How can a small protein cover exposed greasy side chains while also satisfying the charged and polar groups that lie among them? That is the problem posed by this site on MraZ, a bacterial transcriptional regulator, and the binder facing it is a helical miniprotein of 70 residues. All structures and binding outcomes here are computed predictions, not measurements.

Target sequence: MTYFLSGLSLDNGNKMVFNGSYMVFFGEYQVNLSGSGRFVLPKRIRELIKGNTFILTKGFDNSLAGYDREDWEKRAADLLNPSLLQPSDLKERRGIFSALSYLEIDEQGRFVIPKNLLGFADIKDEAVIIGVGDHFEIWDSEKWKEYNKKSKIK

Starting binder sequence: NLLYTPKQIDENAAFFREVIKNAKDPEFKKQMESLLADFLAARKAKDYQGINYAYVDLFDLMRKAMDAAQ

A model of the two together, with the target as the first chain:
Amino acid sequence: MTYFLSGLSLDNGNKMVFNGSYMVFFGEYQVNLSGSGRFVLPKRIRELIKGNTFILTKGFDNSLAGYDREDWEKRAADLLNPSLLQPSDLKERRGIFSALSYLEIDEQGRFVIPKNLLGFADIKDEAVIIGVGDHFEIWDSEKWKEYNKKSKIK
Amino acid sequence: NLLYTPKQIDENAAFFREVIKNAKDPEFKKQMESLLADFLAARKAKDYQGINYAYVDLFDLMRKAMDAAQ
């Protein structure tokens, strides 16, 4: 919660400015598959991941959703609370947990996307990573371009 | 929805309200208000696809505003 507010400020001209001091995933980064079959995690995204692992799972619009491991585990604990569990939630839970991957980041800030997630997102060798506050998303580059054409934001 | 829990939705809405409160550019503020309204409407309808669309668009708007300021 508090980490969202500190990473975002207004400039002296009424524009939003990130000053980068808190855990807010932000930015848009073109990433390409290396010859070793790895993608580079952008520095600004990497800085927000505690330790050397992060969570990757299926997102909306055939994108992937990435999370800091500790943040994801707290989120998952909230969802596993029996008082919040509804019958309709069970199918969605199976979908997310069955697709969930714990990915390791190597010394060069690189990671491998499992084949099932690459297939789900139709990612070949060009992807875009976007920061969206409490998580980030990985999109196939062409699908992200198509999304931007349909977006209400010009 | 597991990607947008009630707690996360409430926290994000509070964050967007603070961004709007502090915004000085009338056009940016108006666009953020419109997207936040979409976000809250989707939340009320439990339309998680719609929540995701508005959430991504809110951050995309903030990103473009920050890029223009550079």

Each design mutates the running best, initially the starting binder, and is compared with it. Mutations carry forward only when a design becomes the new running best.

Q: Binder Leu3 rests against the target's Phe60, Tyr67 and Trp72, with a backbone hydrogen bond to Arg75, and binder Thr5 touches target Leu79. Should Leu3→Gln + Thr5→Phe, in the N-terminal loop, be avoided?

A: Yes, predicted binding drops. Phe5 reaches the target's Trp72 and Arg75, but Gln3 finds no lasting partner. The new ring probably cannot make up for removing leucine from an aromatic patch.

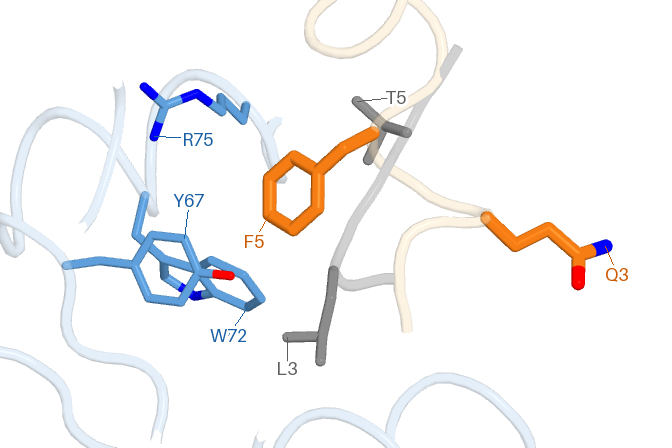
Leu3→Gln + Thr5→Phe near target Tyr67, Trp72 and Arg75, with the old binder overlaid on the new pose, old side chains gray, new ones orange and target residues blue. Each close-up shows one of several predicted models, with close polar atoms joined by dashes; a bond that most other predictions lack is treated as absent in the text.

Q: Phe59, in the binder's third helix, lies against target Phe26, Val132 and Gly133. Does Phe59→Glu weaken or strengthen the association?

A: It is predicted to weaken it greatly. No reliable bound arrangement emerges, plausibly because a carboxylate is costly to bury on this nonpolar surface.

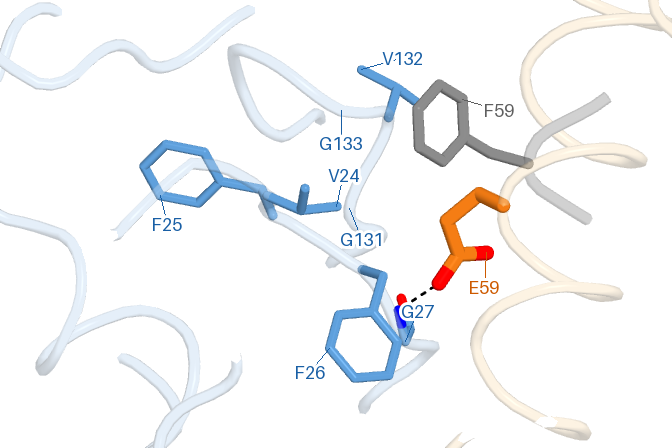
Phe59→Glu beside target Phe26, Val132 and Gly133.

Q: Binder Phe28, in the second helix, has no stable target contact, while Gln49, in the third, touches target Phe60 and hydrogen-bonds to Asp61. What does Phe28→Val + Gln49→His do to affinity?

A: It sharply lowers predicted affinity, leaving the binder's placement uncertain. A lost hydrogen bond or disturbed packing inside the binder could be responsible.

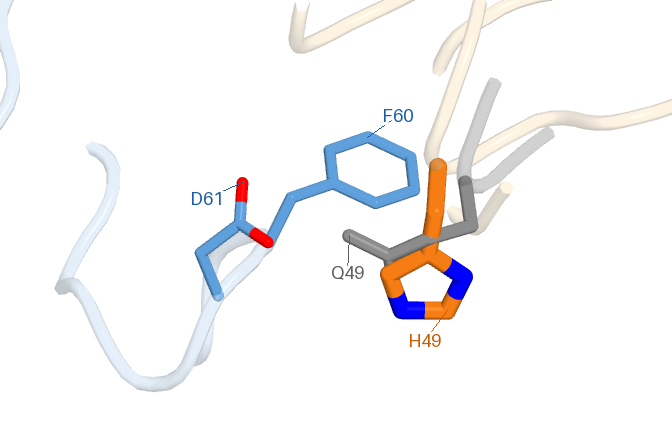
Gln49→His beside target Phe60 and Asp61.

Q: Should Phe59→His, which changes the binder's ring over target Phe26, Val132 and Gly133, be avoided?

A: Yes, modelled binding falls steeply, and no convincing complex forms. Histidine is aromatic but smaller and more polar, suggesting that this patch needs a broad hydrophobic face.

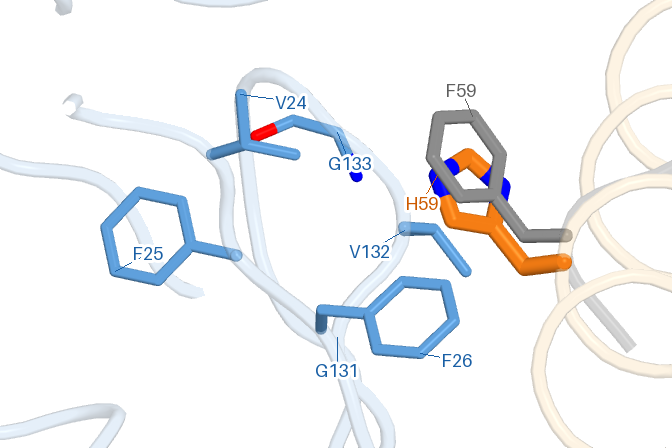
Phe59→His overlaid on the earlier pose, near target Phe26, Val132 and Gly133.

Q: Binder Leu2 touches target Leu79, Arg93 and Ile96, with a backbone hydrogen bond to Glu92; Glu11, in the binder's first helix, has no steady target partner. Does Leu2→Arg + Glu11→Ser weaken or strengthen the association?

A: It weakens the predicted association. Arg2 forms salt bridges with target Asp89 and Glu92, while binder Leu3 leaves target Phe60. The ion pairs may not repay the lost hydrophobic packing.

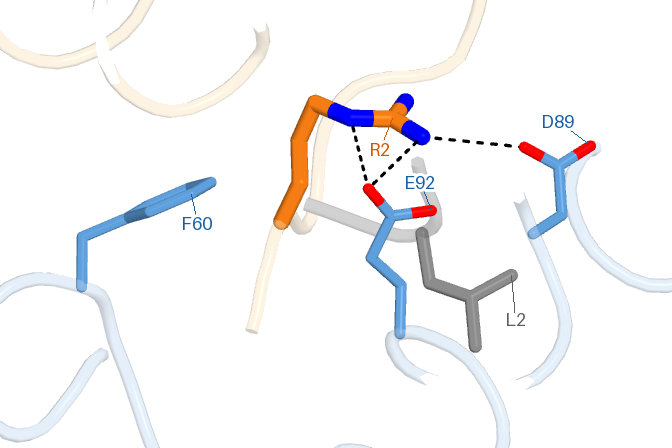
Leu2→Arg near target Phe60, Asp89 and Glu92, with the old binder overlaid on the new pose.

Q: Leu61, in the binder's third helix, leans on target Ile153. What does Leu61→Met do to affinity?

A: Predicted affinity hardly changes. Met61 keeps that contact, apparently as an equivalent nonpolar partner, and new contacts elsewhere with target Phe4 and Asp134 bring no clear gain.

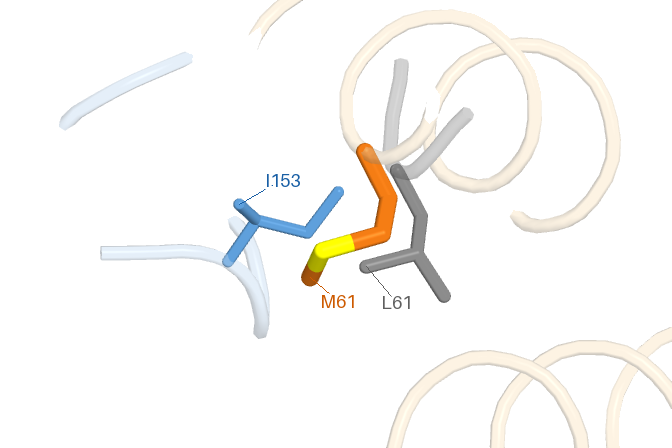
Leu61→Met beside target Ile153.

Q: Binder Lys24, in a loop, grazes target Asn14, and Asp60, in the binder's third helix, sits near the like-charged target Glu28. Should Lys24→Thr + Asp60→Val be avoided?

A: Not necessarily; the pair is predicted to be neutral. Thr24 brushes target Thr2 and Phe4, and Val60 meets target Trp144 and Ile153. Trading repulsion for packing looks helpful, so the contacts leave this result unexplained.

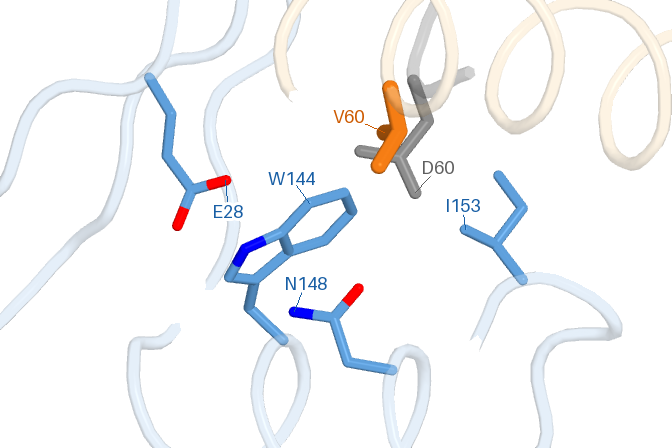
Asp60→Val among target Glu28, Trp144, Asn148 and Ile153.

Q: Gln8, in the binder's first helix, rests on target Arg75. Does Gln8→Asp weaken or strengthen the association?

A: Neither, by the prediction. Asp8 forms a salt bridge with Arg75 but also approaches target Asp134, so attraction and repulsion may cancel.

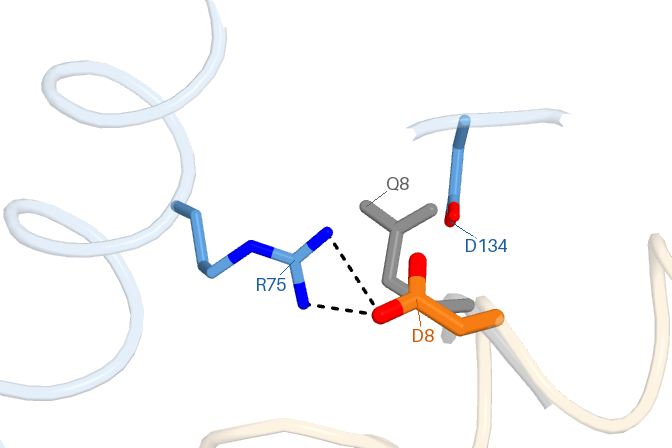
Gln8→Asp with target Arg75 and Asp134.

Q: Binder Leu3 sits against target Phe60, Tyr67 and Trp72, and Asp38, in the binder's second helix, forms a salt bridge with target Lys152. What does Leu3→Asn + Asp38→Val do to affinity?

A: Computed affinity is far lower, with no dependable pose. A hydrophobic anchor and an ion pair are removed together, and either loss could matter.

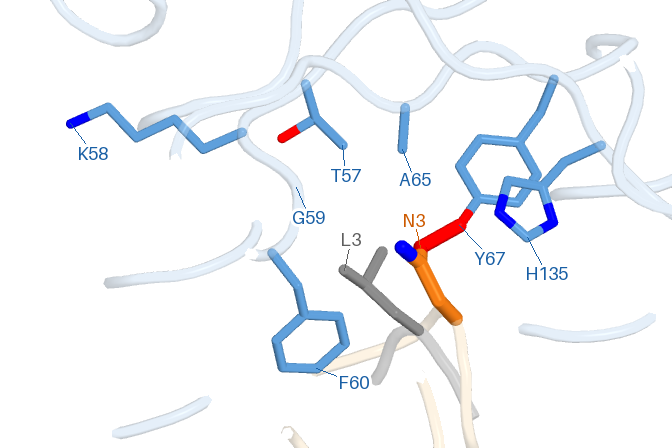
Leu3→Asn near target Phe60, Ala65 and Tyr67.

Q: The binder's loop residue Lys24 only skims target Asn14. Should Lys24→Arg be avoided?

A: Not necessarily; expected binding is about the same. Arg24 just reaches target Thr2 and Tyr3, consistent with a peripheral position that contributes little.

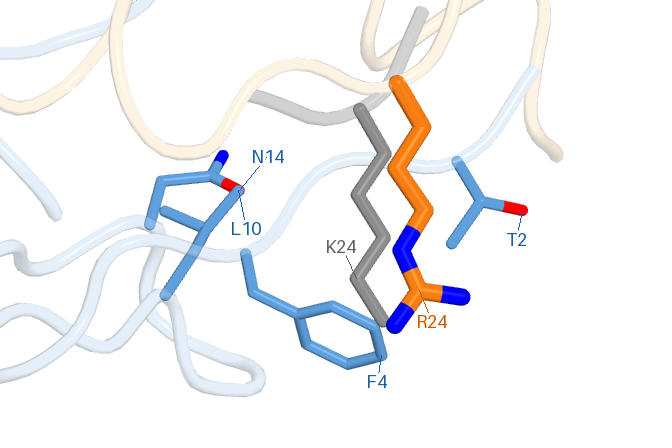
Lys24→Arg near target Thr2, Phe4, Leu10 and Asn14.

Q: Binder Leu2 contacts target Leu79, Arg93 and Ile96, while Glu18, in the binder's first helix, makes no lasting contact. Does Leu2→Val + Glu18→Lys weaken or strengthen the association?

A: It is predicted to do neither. The pose shifts, with Val2 on target Gly59 and Phe60 and Lys18 grazing target Asn19. Binder Leu3 trades its packing on target Phe60 and Tyr67 for Arg75, so the loop seems to compensate by rearranging.

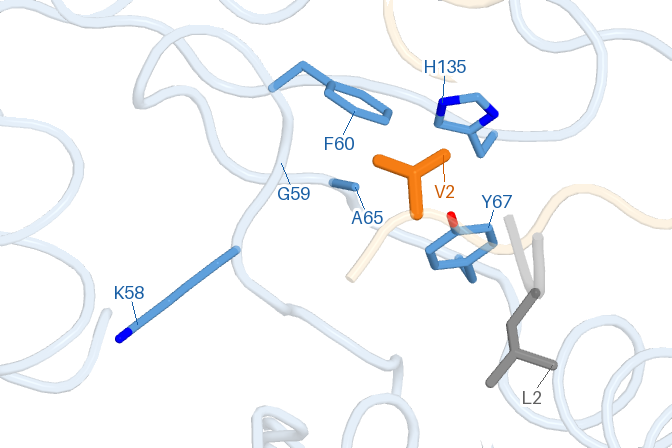
Leu2→Val near target Gly59, Phe60 and Tyr67, with the old binder overlaid on the new pose.

Q: Asn1, at the binder's tip, touches and hydrogen-bonds to target Glu92. What does Asn1→Asp do to affinity?

A: It lowers predicted affinity. Asp1 leaves Glu92 and merely brushes target Phe60, probably because a hydrogen-bond donor has become a repelling negative charge.

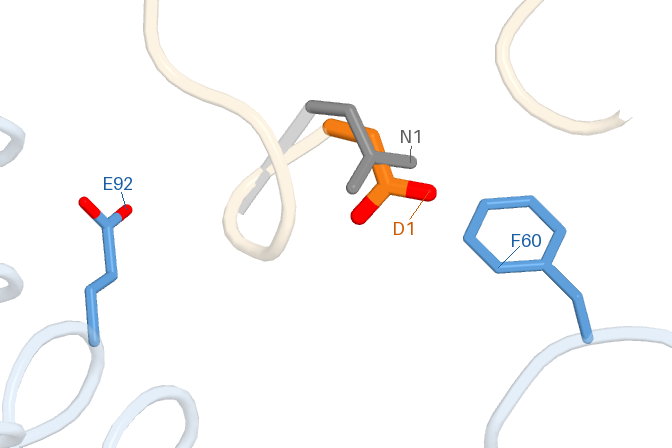
Asn1→Asp with target Phe60 and Glu92.

Q: Val19, in the binder's first helix, touches target Met16. Tyr55, in its third, lies against target Val132 and His135 and hydrogen-bonds to Asp134 and the Val132 backbone. Should Val19→Ile + Tyr55→Phe be avoided?

A: Yes, predicted binding drops sharply, and the binder has no trustworthy placement. Losing the hydrogen-bonding hydroxyl is a likely cause, though the bulkier Ile19 cannot be excluded.

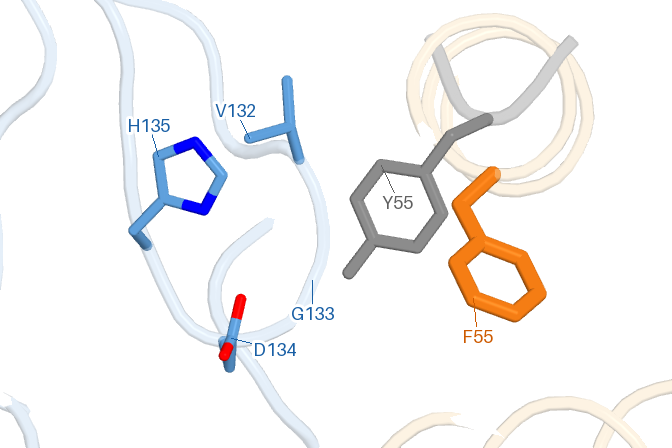
Tyr55→Phe beside target Val132, Asp134 and His135.

Q: Binder Tyr55 hydrogen-bonds to target Val132 and Asp134, while binder Ala65, further along the third helix, has no steady partner. Does Tyr55→Lys + Ala65→Gln weaken or strengthen the association?

A: It greatly strengthens the predicted association, and this design becomes the running best. Lys55 keeps the packing and backbone hydrogen bond with Val132 and forms a salt bridge with Asp134; Gln65 grazes target Phe4. Binder Asn22 and Met66 gain contacts with target Ser6 and Phe4, respectively, while binder Arg63 loses its salt bridge to target Glu28. Lysine's charged donor plausibly drives the gain, but neither mutation is tested alone.

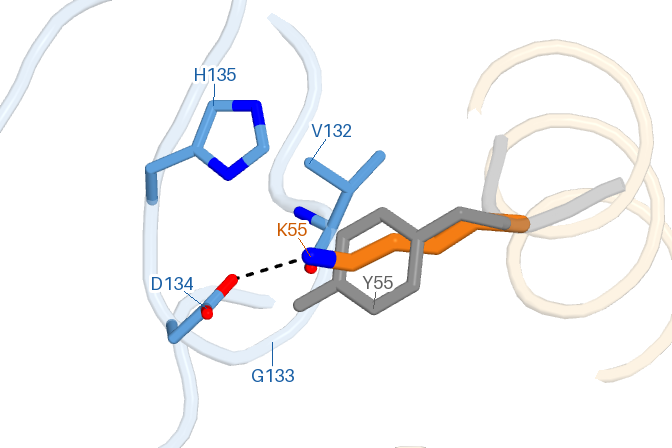
Tyr55→Lys beside target Val132, Asp134 and His135.

Q: Binder Leu2 now touches target Leu79 and Ile96. Arg63, in the binder's third helix, spans target Phe26, Gly27, Glu28 and Ile130 and hydrogen-bonds to the Gly131 backbone. What does Leu2→Phe + Arg63→Pro do to affinity?

A: Modelled affinity falls a long way. Phe2 adds target Trp72 to its contacts, but Pro63 retains only Phe26. Proline is the likelier culprit, since it lacks arginine's reach and tends to distort helices.

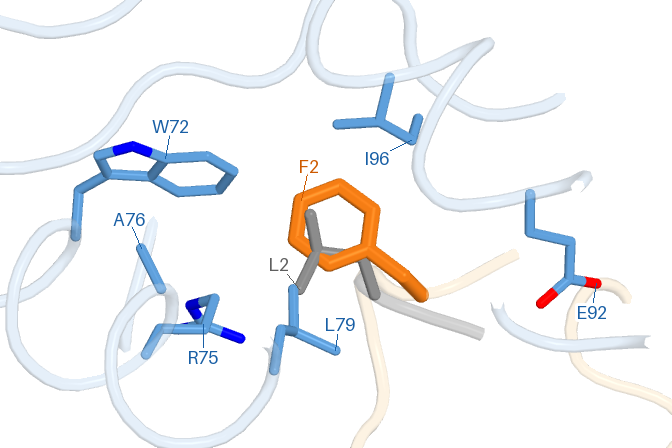
Leu2→Phe among target Trp72, Leu79 and Ile96.

Q: Binder Thr5 touches target Leu79, and Met62, in the binder's third helix, contacts target Leu5 and Phe26. Should Thr5→Leu + Met62→Leu be avoided?

A: Yes, computed binding drops. The binder's new Leu5 meets target Arg75 and Leu79, and Leu62 meets target Leu8 and Phe26. Among other shifts, binder Gln8 loses a hydrogen bond to Arg75, so the branched side chains may unsettle their neighbors.

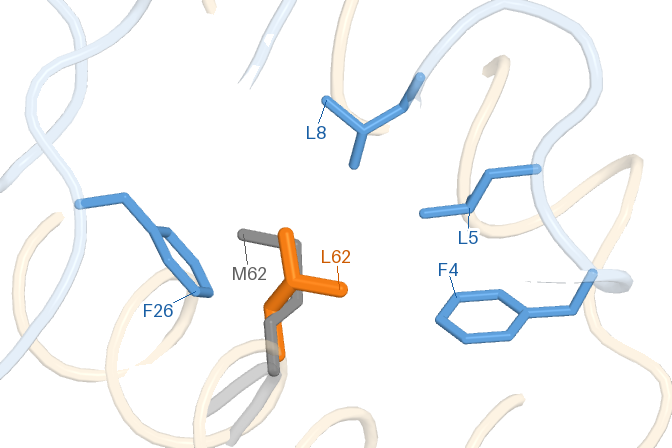
Met62→Leu among target Phe4, Leu5, Leu8 and Phe26.

Q: Tyr53, in the binder's third helix, contacts target Asp61 and Tyr147, with a hydrogen bond to the former and a backbone hydrogen bond to the latter. Does Tyr53→His weaken or strengthen the association?

A: It strengthens the modelled association, and His53 joins Lys55 and Gln65 in the running best. Histidine keeps the same interactions, so local contacts do not explain the gain. Elsewhere, binder Leu3 gains a backbone hydrogen bond to target Arg75 and binder Phe15 reaches target Val24, perhaps reflecting a better overall fit.

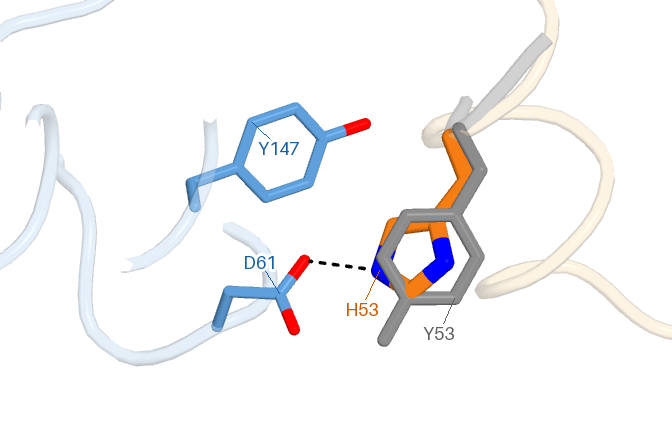
Tyr53→His with target Asp61 and Tyr147.

Q: Asn52, in the binder's third helix, rests on target Phe60 and hydrogen-bonds to Glu137. What does Asn52→His do to affinity?

A: It lowers expected affinity, although His52 keeps both interactions. Binder Ala69 gains target Phe4 while binder Phe59 loses target Val24, hinting that the larger side chain nudges the helix.

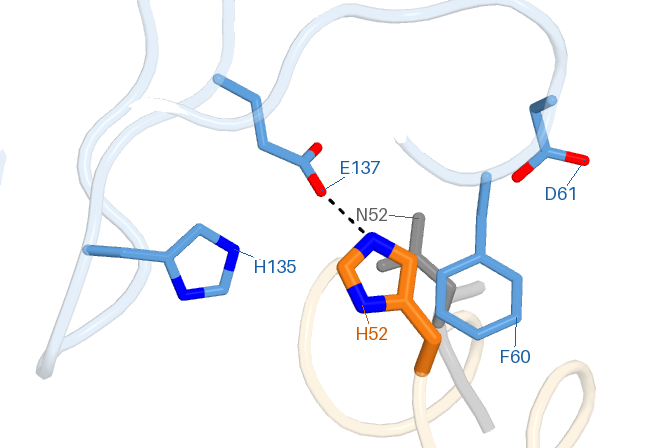
Asn52→His among target Phe60, Asp61, His135 and Glu137.

Q: The binder's loop residue Tyr4 touches target Phe60, and binder Phe59 covers target Val24, Phe26, Val132 and Gly133. Should Tyr4→Gln + Phe59→Leu be avoided?

A: Yes, predicted binding is far weaker. Gln4 still touches Phe60, but Leu59 keeps only Val132. Hydrophobicity alone seems insufficient at position 59, although losing the Tyr4 ring may contribute.

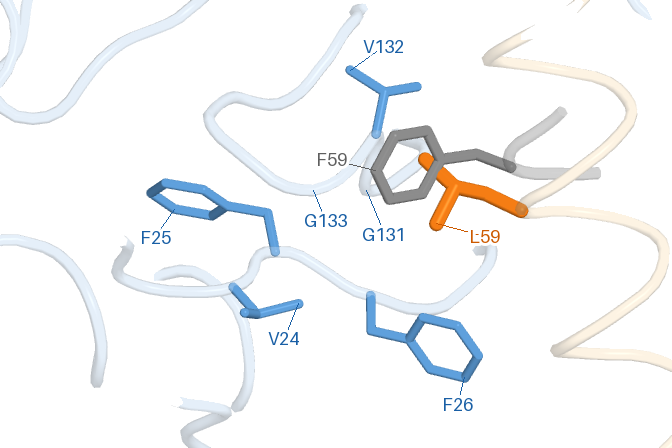
Phe59→Leu beside target Val24, Phe26, Val132 and Gly133.

The best design overall carries Tyr53→His + Tyr55→Lys + Ala65→Gln. It is predicted to bind far better than the starting binder, with a confidently modelled interface.

Final binder sequence: NLLYTPKQIDENAAFFREVIKNAKDPEFKKQMESLLADFLAARKAKDYQGINHAKVDLFDLMRKQMDAAQ

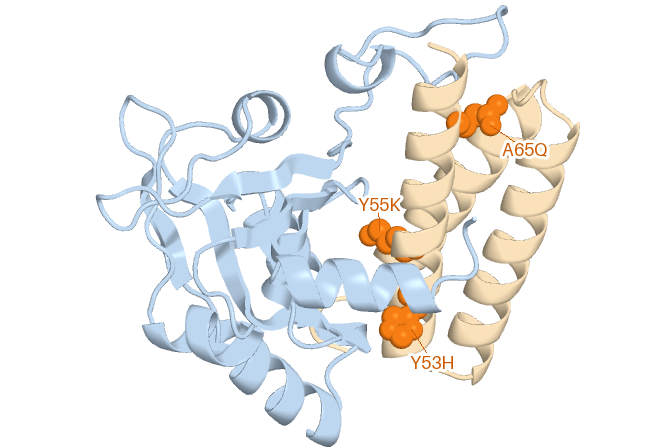
The final complex, with the target pale blue, the binder pale orange and side chains that differ from the start as orange spheres.

The predictions favor an interface carried by the binder's third helix. They prefer phenylalanine at position 59, covering the target's nonpolar patch around Phe26 and Val132, and a hydrogen-bond donor at 55 facing target Asp134, with lysine doing best in the company of Gln65. Histidine is favored over tyrosine at 53, and asparagine over histidine at 52. Binder Gln49 and Arg63 appear worth keeping, though both are changed only in paired mutations.

In the binder's N-terminal loop, the predictions favor a neutral amide at position 1, a nonpolar side chain at 2 and leucine at 3 against target Phe60 and Tyr67, the last two again judged from pairs. Binder positions 8, 24, 60 and 61 tolerate the mutations tried. The predictions argue against polar or smaller replacements for Phe59, polar replacements for Leu3, proline in the binding helix, and salt bridges gained at the expense of hydrophobic packing.